# A nanobody against holo-[acyl-carrier-protein] synthase

A tryptophan sits among helical arginines on bacterial holo-[acyl-carrier-protein] synthase, offering a broad aromatic ring in a positively charged neighbourhood. Here we follow mutations in a nanobody modelled against that site. Every structure and effect is a prediction, with no binding measurements behind it.

Target sequence: MITGIGVDIIQLRRIKNAIERWQERFISRVYTQGEINYCRRQKMEFIHFAARFAAKEATMKALGRRVGWENIEIINDERGKPSIKLSDGVRGVAMEQQAEKIFLSLSHDGAYAIAQVVTTK

Starting nanobody: QVQLVETGGGLVQTGGSLRLSCKASGRTISDLVMGWFRQAPGKERDFVAKISSSGSSTTYADSVKGRFTISRDNASNMVYLLMNNLKPEDTAVYYCAAAGLEEDPDGELVLYLYWGQGTQVTVSS

Co-folded model of the target and the binder:
């Protein structure tokens, strides 16, 4: 049973510009160390940062709650498939919203990245 | 890289008015969403108001609508909060904050990256 849906689209340049302008101040405010390590290994790192930002926004929309970007981590399995990991403090919010499972899909094209999140019991 | 300094706080009686100022230095804030927040003793920091980069769009917390007005002067790198009809529950440290992302015309979420050190407002009965 679907309990929430969130979608977010973001221009790559907004994330690129924020990273170039604010550097570690912005990066550490939004991303976990694991996410930073992953994104910086990629050829087009700004695409991956932007997709993760969109994923965090979409997750908050799906939950209907503001929980902070750093509390929503995108992790990749060995085949590169992304998924959502919530910090321990945020899991209580997810349970209140009946979001026992959280599904994520990411895409990008041209100047945009998009994330869709679906929550289920 | 951005420093925000709030001024204009103080002690005022119920029903009175104050105007807070926020001076940005280090970089211009003319392209950033700016906001005001407040924190009462023992409480979490609460949203008060935000203003778009051009000044054309403002949003207020329900508790201050009709009493507070946020404004900005981009030429002087300043943001203001005019507080009228002050009440004891408005007593708090008030913080100015600056967004870390370029404004999204359709977005409601603001990532505030920089914060001032705050100015105390005390409203006596």
């Amino acid at each position: 049973m679907i309990t929430g849906i969130g979608v977010d689209i973001i221009q790559l340049r907004r994330i690129k510009n924020a990273i170039e302008r604010w550097q570690e101040r912005f990066i550490s405010r939004v991303y976990t160390q694991g996410e930073i390590n992953y994104c910086r290994r990629q050829k087009m790192e700004f695409i991956h940062f932007a997709a993760r930002f969109a994923a965090k926004e979409a997750t908050m929309k799906a939950l209907g709650r503001r929980v902070g970007w750093e509390n929503i981590e995108i992790i990749n399995d060995e085949r590169g498939k992304p998924s959502i990991k919530l910090s321990d403090g945020v899991r209580g919010v997810a349970m209140e919203q009946q979001a026992e499972k959280i599904f994520l899909s990411l895409s990008h094209d041209g100047a945009y990245a998009i994330a869709q999140v679906v929550t289920t019991k | 890289q951005v420093q925000l300094v709030e001024t204009g706080g103080g002690l005022v009686q119920t029903g009175g008015s104050l105007r807070l100022s926020c001076k940005a230095s280090g970089r211009t804030i003319s392209d950033l969403v700016m906001g005001w927040f407040r924190q009462a003793p023992g409480k979490e920091r609460d949203f008060v108001a935000k203003i778009s980069s051009s000044g054309s769009s403002t949003t207020y917390a329900d508790s201050v609508k009709g009493r507070f007005t946020i404004s900005r002067d981009n030429a002087s790198n300043m943001v203001y909060l005019l507080m009228n009809n002050l009440k004891p529950e408005d007593t708090a440290v008030y913080y100015c904050a600056a967004a870390g992302l370029e404004e999204d015309p359709d977005g409601e979420l603001v990532l505030y990256l920089y914060w001032g050190q705050g100015t105390q407002v005390t409203v006596s009965s």

Numbering runs sequentially along each chain, without an antibody scheme. Each step is compared with the baseline, the best design so far. Mutations are always in the nanobody, whose CDR1 loop lies near the target's tryptophan, Trp22, while CDR3 stretches across the site.

## CDR3 across the target's helices

Step 1 combines p.Val110Arg and p.Tyr114Phe. Val110 grazes the target's Trp69, and Tyr114 rests against its Trp22 and Arg25. Predicted affinity is about unchanged, so the baseline stays. The nanobody adopts a different pose, with Arg110 against the target's Phe103 and Phe114 making no lasting contact.

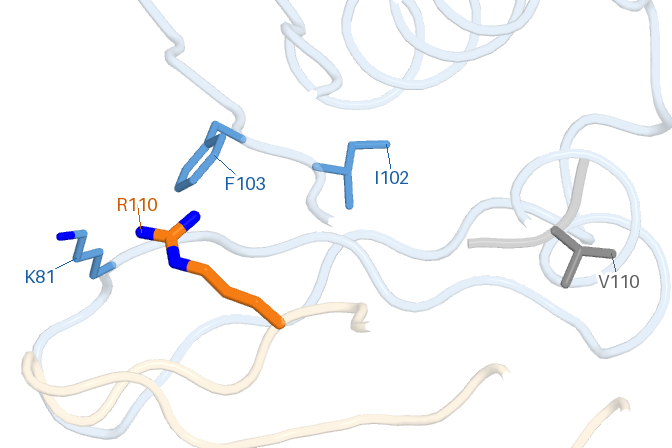
The p.Val110Arg site near target Lys81, Ile102 and Phe103, with the old binder laid onto the new pose (old side chain gray, new orange, target residues blue). In every panel, a dashed line is a polar contact in that particular model; the discussion ignores those that don't recur across predictions.

Step 2 pairs p.Leu101Gln with p.Asp104Gly. Leu101 nestles against the target's Arg14, Phe26 and Phe53, while Asp104 forms a salt bridge with Arg14. The modelled interface deteriorates sharply, leaving no reliable pose. A polar amide may suit the aromatic patch poorly, though glycine could also loosen the loop.

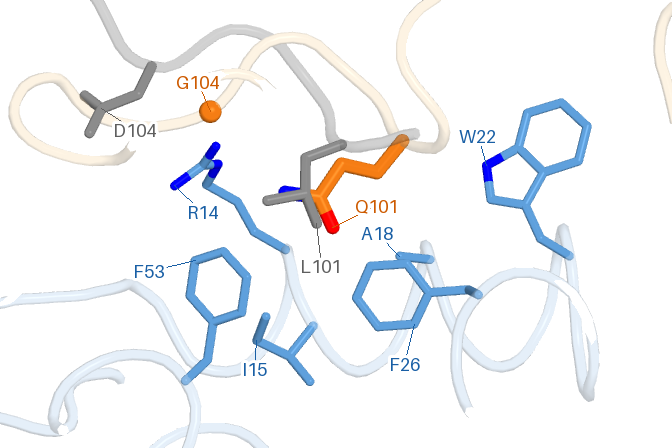
The p.Leu101Gln and p.Asp104Gly variant laid onto the earlier pose, near target Arg14, Phe26 and Phe53.

## CDR1 beside the target's Arg21

In step 3, p.Asp31Lys replaces the aspartate that pairs with the target's Arg21. Predicted affinity falls steeply, and no convincing pose emerges. The likely cause is a positive charge placed where a negative one complemented the arginine.

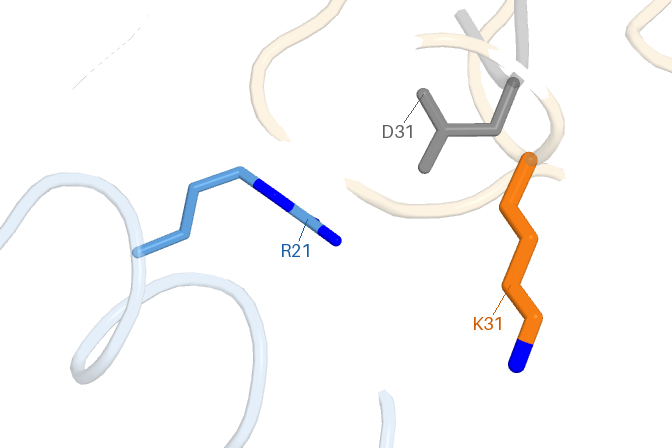
The p.Asp31Lys site beside target Arg21.

Next door, Leu32 only brushes the target's Arg21 and Trp22. Step 4, p.Leu32Trp, is expected to reduce affinity greatly. The pose becomes uncertain, perhaps because a light contact does not mean there is room for an indole ring.

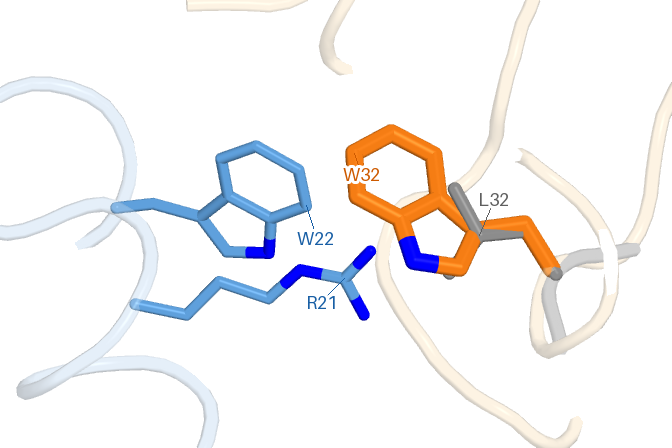
The p.Leu32Trp variant laid onto the earlier pose, near target Arg21 and Trp22.

## CDR3 around the target's Trp22

Step 5 brings p.Gly100Arg, p.Leu101Tyr and p.Glu102Leu. Gly100 makes a backbone hydrogen bond to the target's Trp22, and Leu101 occupies the aromatic patch. Glu102 forms a salt bridge with target Arg13 and hydrogen bonds to Asn17 and, through the backbone, Arg14. The modelled interface deteriorates severely, with no dependable pose. Added bulk and lost charge pairing are both plausible causes.

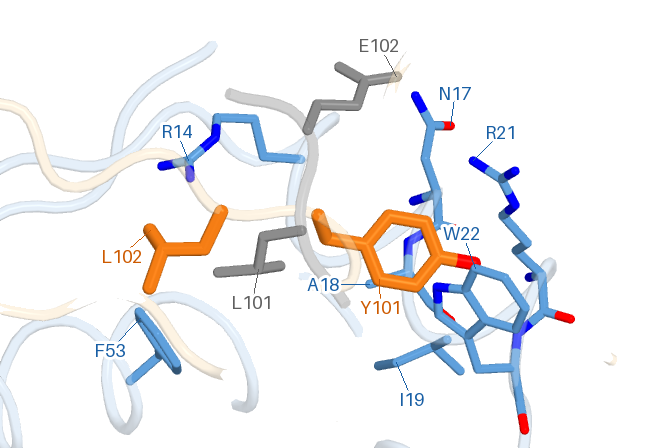
The p.Leu101Tyr and p.Glu102Leu sites laid onto the earlier pose, near target Arg14, Asn17, Trp22 and Phe53.

Step 6 changes that Trp22-bonded glycine alone, with p.Gly100Phe. Predicted affinity falls a long way, and the nanobody cannot be placed with confidence. The loop may need glycine's small size or backbone freedom to approach the target.

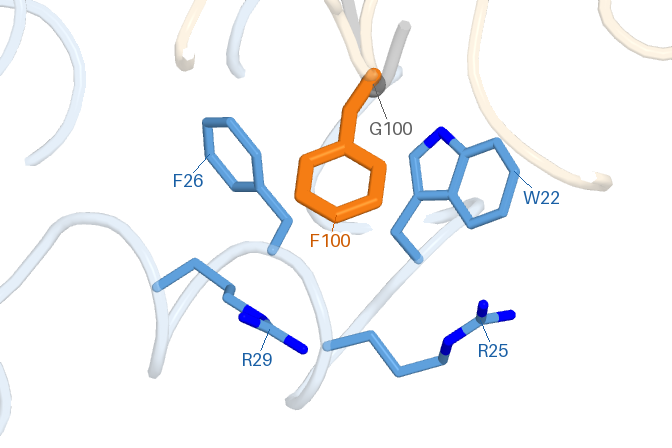
The p.Gly100Phe site near target Trp22, Arg25, Phe26 and Arg29.

Step 7 takes p.Tyr114Phe by itself, removing the hydroxyl from the ring that lies on the target's Trp22 and Arg25. The modelled interface improves greatly, and this becomes the baseline. Phe114 keeps the same partners, so the contacts do not explain the gain. Possibly the hydroxyl was costly to bury.

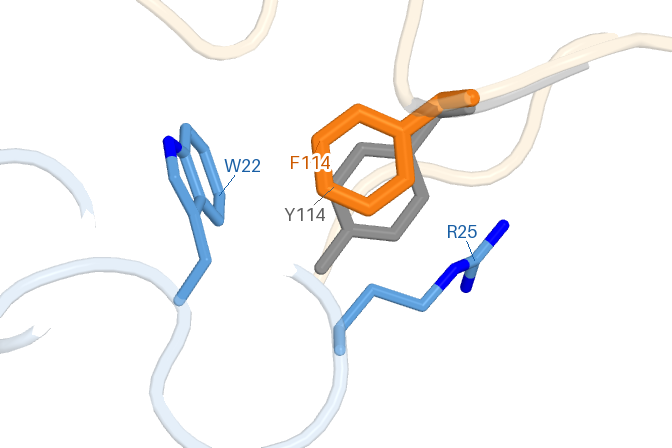
The p.Tyr114Phe site against target Trp22 and Arg25.

## The hydrophobic patch and its charged rim

Step 8 joins p.Leu101Gln to p.Leu113Ile. Leu101 now touches the target's Phe26 and Phe53. Leu113 sits among target Trp22, Arg25, Phe26 and Arg29, with a backbone hydrogen bond to Arg25. Predicted affinity falls heavily, and no pose is trustworthy. Glutamine's polarity is again a suspect, as is isoleucine's branching close to the backbone.

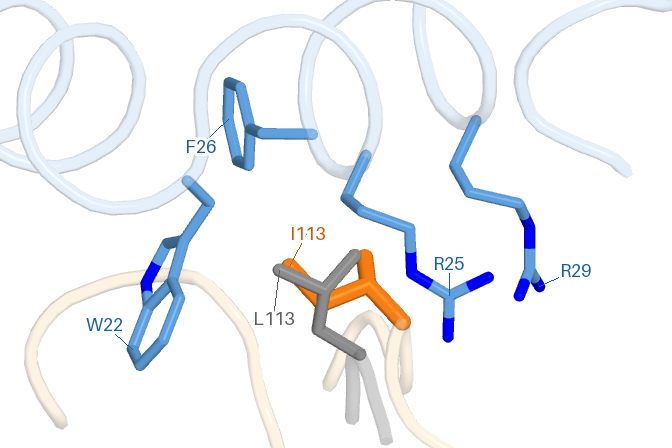
The p.Leu113Ile site among target Trp22, Arg25, Phe26 and Arg29.

In step 9, p.Asp31Asn neutralises the partner of the target's Arg21, and p.Leu111Pro replaces a leucine lying against its Phe53 and Trp69. The pair is expected to reduce affinity. Asn31 hydrogen bonds to Arg21, and Pro111 adds contacts with target Phe26 and Val30. However, the nanobody's Glu102 and Asp104 also lose their salt bridges, which may outweigh the extra packing.

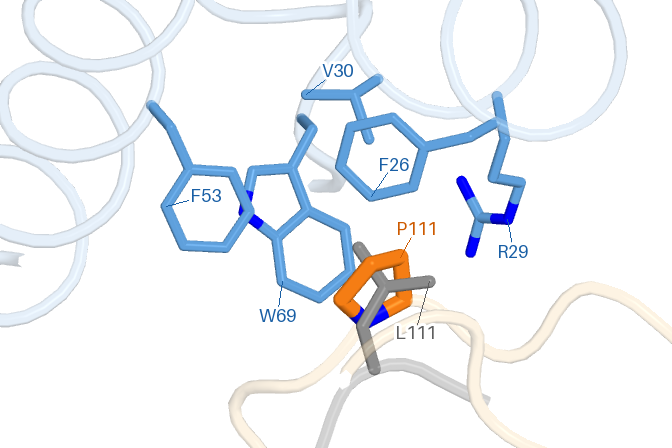
The p.Leu111Pro site near target Phe26, Val30, Phe53 and Trp69.

Step 10 makes p.Leu101Phe, p.Glu102Ala and p.Phe114Leu, altering the contacts with the target's phenylalanines, its Arg13 and Asn17, and its Trp22 and Arg25, respectively. The modelled interface deteriorates markedly. Phe101 additionally reaches target Arg14 and Ile15, but Ala102 retains only the backbone bond and Leu114 loses Arg25. Broader packing at one position apparently cannot offset the other losses.

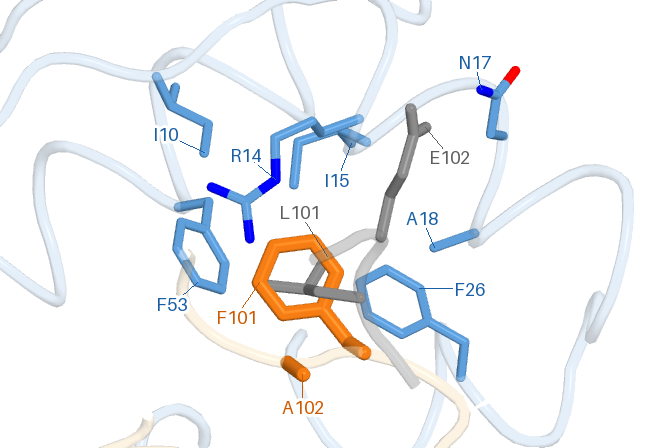
The p.Leu101Phe and p.Glu102Ala sites near target Arg14, Ile15, Asn17, Phe26 and Phe53.

Step 11 applies p.Gly100Phe, p.Leu101Glu and p.Leu113Glu to the glycine bonded to the target's Trp22 and two leucines touching its Phe26. Predicted affinity falls drastically, with no credible pose. Charges probably fit badly against aromatic rings, although p.Gly100Phe was very damaging even alone.

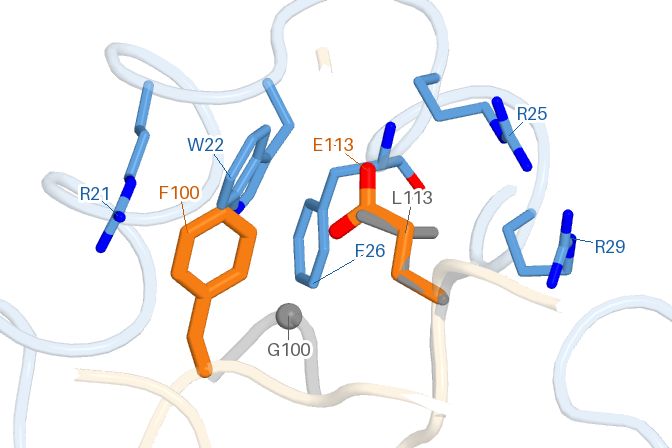
The p.Leu113Glu and p.Gly100Phe sites laid onto the earlier pose, near target Trp22, Arg25, Phe26 and Arg29.

Step 12, p.Asp104Ala, removes a salt bridge to the target's Arg14. Predicted affinity holds roughly steady, and the baseline is retained. Ala104 scarcely reaches the arginine, suggesting that this bridge contributes little.

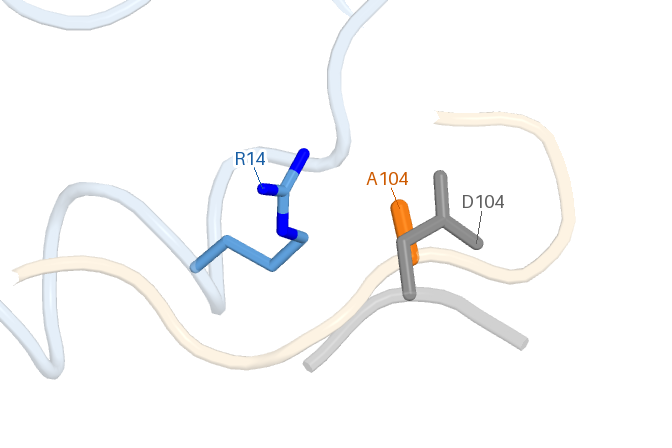
The p.Asp104Ala site beside target Arg14.

Step 13 changes the same aspartate with p.Asp104Trp and adds p.Leu111Met at the contact with the target's Phe53 and Trp69. Together they are expected to reduce affinity substantially, and the pose is unresolved. Since alanine is tolerated at 104, tryptophan's bulk or methionine's shape is a likelier cause than the lost charge.

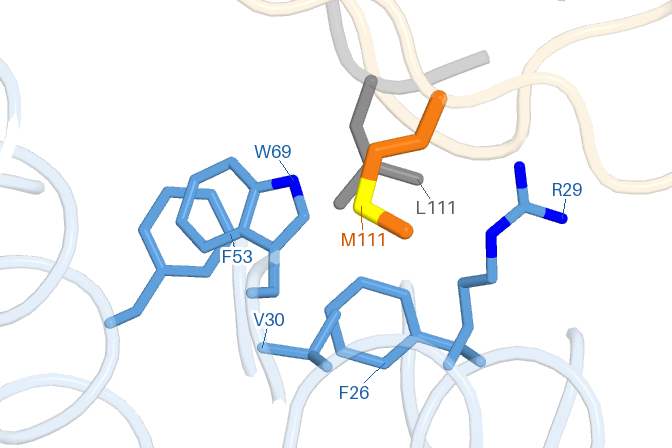
The p.Leu111Met site near target Phe26, Val30, Phe53 and Trp69.

## The CDR1 edge and the target's acidic patch

The nanobody's Arg27 leans on the target's Trp22, close to the like-charged Arg21. With step 14, p.Arg27Phe, predicted affinity falls. Phe27 still meets Trp22, but the nanobody's Val2 loses contact with it, and Leu113 loses its backbone bond to target Arg25. Those shifts may cost more than removing the repulsion saves.

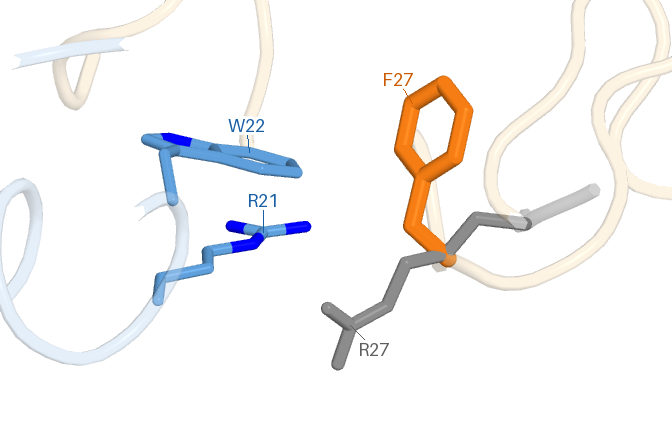
The p.Arg27Phe site near target Arg21 and Trp22.

Step 15 introduces p.Thr28Ile and p.Leu109His. Thr28 hardly touches the target's Arg21, while Leu109 lies against its Phe53 and Glu57. The modelled interface improves, and both mutations are carried forward. Ile28 remains peripheral, whereas His109 keeps leucine's partners, hydrogen bonds to target Asp8 and Arg14, and meets Ile10. A polar ring plausibly suits this partly charged surface, though its effect is not isolated.

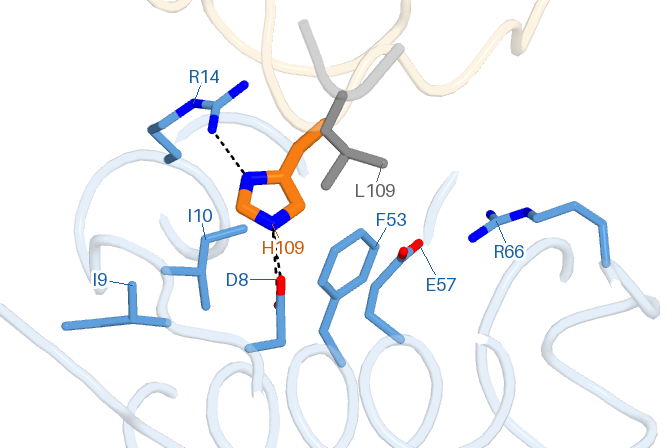
The p.Leu109His site near target Asp8, Ile10, Arg14, Phe53 and Glu57.

Step 16 combines p.Arg27Asn, p.His109Val and p.Val110Arg. Arg27 is still near the target's Arg21, His109 holds the contacts just described, and Val110 has no stable partner. Predicted affinity rises, giving a new baseline. Asn27 hydrogen bonds to Arg21 and touches Trp22. Val109 disengages, while Arg110 forms salt bridges with target Asp8 and Glu57, bonds to the Ile9 backbone and lies against Phe53, despite the nearby positive Arg14. Better charge matching in both loops may be responsible. Arg110 does not make these contacts in step 1, so context seems to matter.

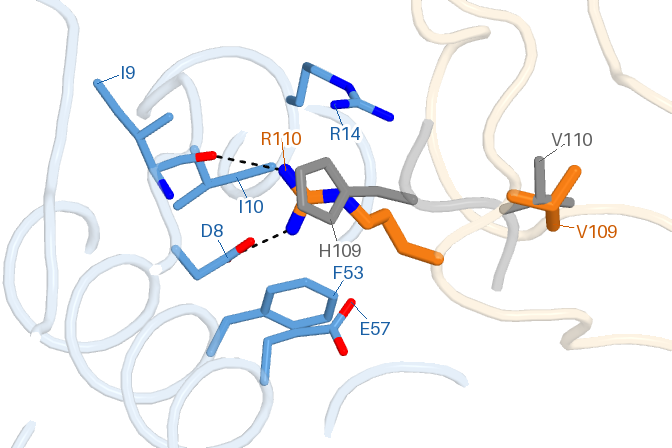
The p.His109Val and p.Val110Arg sites near target Asp8, Ile9, Arg14, Phe53 and Glu57, with the old binder laid onto the new pose.

## What the target wants

The step 16 design is the best overall, with a confidently modelled interface and predicted affinity far above the start. It carries p.Arg27Asn, p.Thr28Ile, p.Leu109Val, p.Val110Arg and p.Tyr114Phe.

Final nanobody: QVQLVETGGGLVQTGGSLRLSCKASGNIISDLVMGWFRQAPGKERDFVAKISSSGSSTTYADSVKGRFTISRDNASNMVYLLMNNLKPEDTAVYYCAAAGLEEDPDGEVRLYLFWGQGTQVTVSS

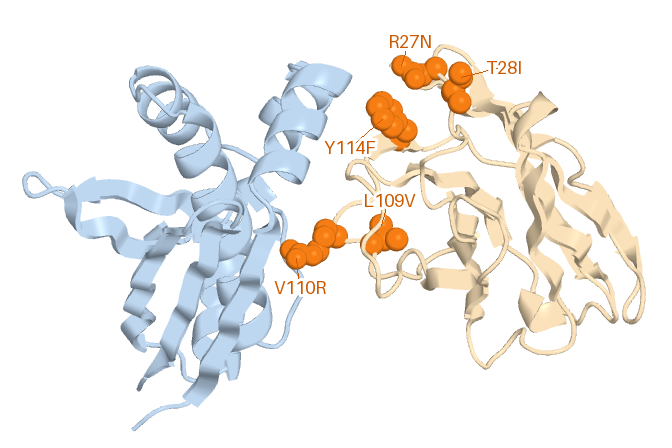
The final complex, with the target pale blue, the binder pale orange and side chains that differ from the start as orange spheres.

The predictions favor a hydrophobic centre: nanobody leucines at 101, 111 and 113 covering the target's aromatic residues, Phe114 against its Trp22 and Arg25, and glycine at 100. The evidence for the leucines comes only from combined mutations.

Around that centre, they favor complementary polar groups. The nanobody's Asp31 and Asn27 face target Arg21, and Glu102 faces Arg13 and Asn17, while Asp104 appears dispensable. The target's Asp8 and Glu57 seem to welcome a hydrogen bond donor or positive charge, supplied by His109 or Arg110 in a suitable loop context.

The predictions argue against lysine at 31, large rings at 27, 32 or 100 and, more tentatively, polar replacements for the central leucines.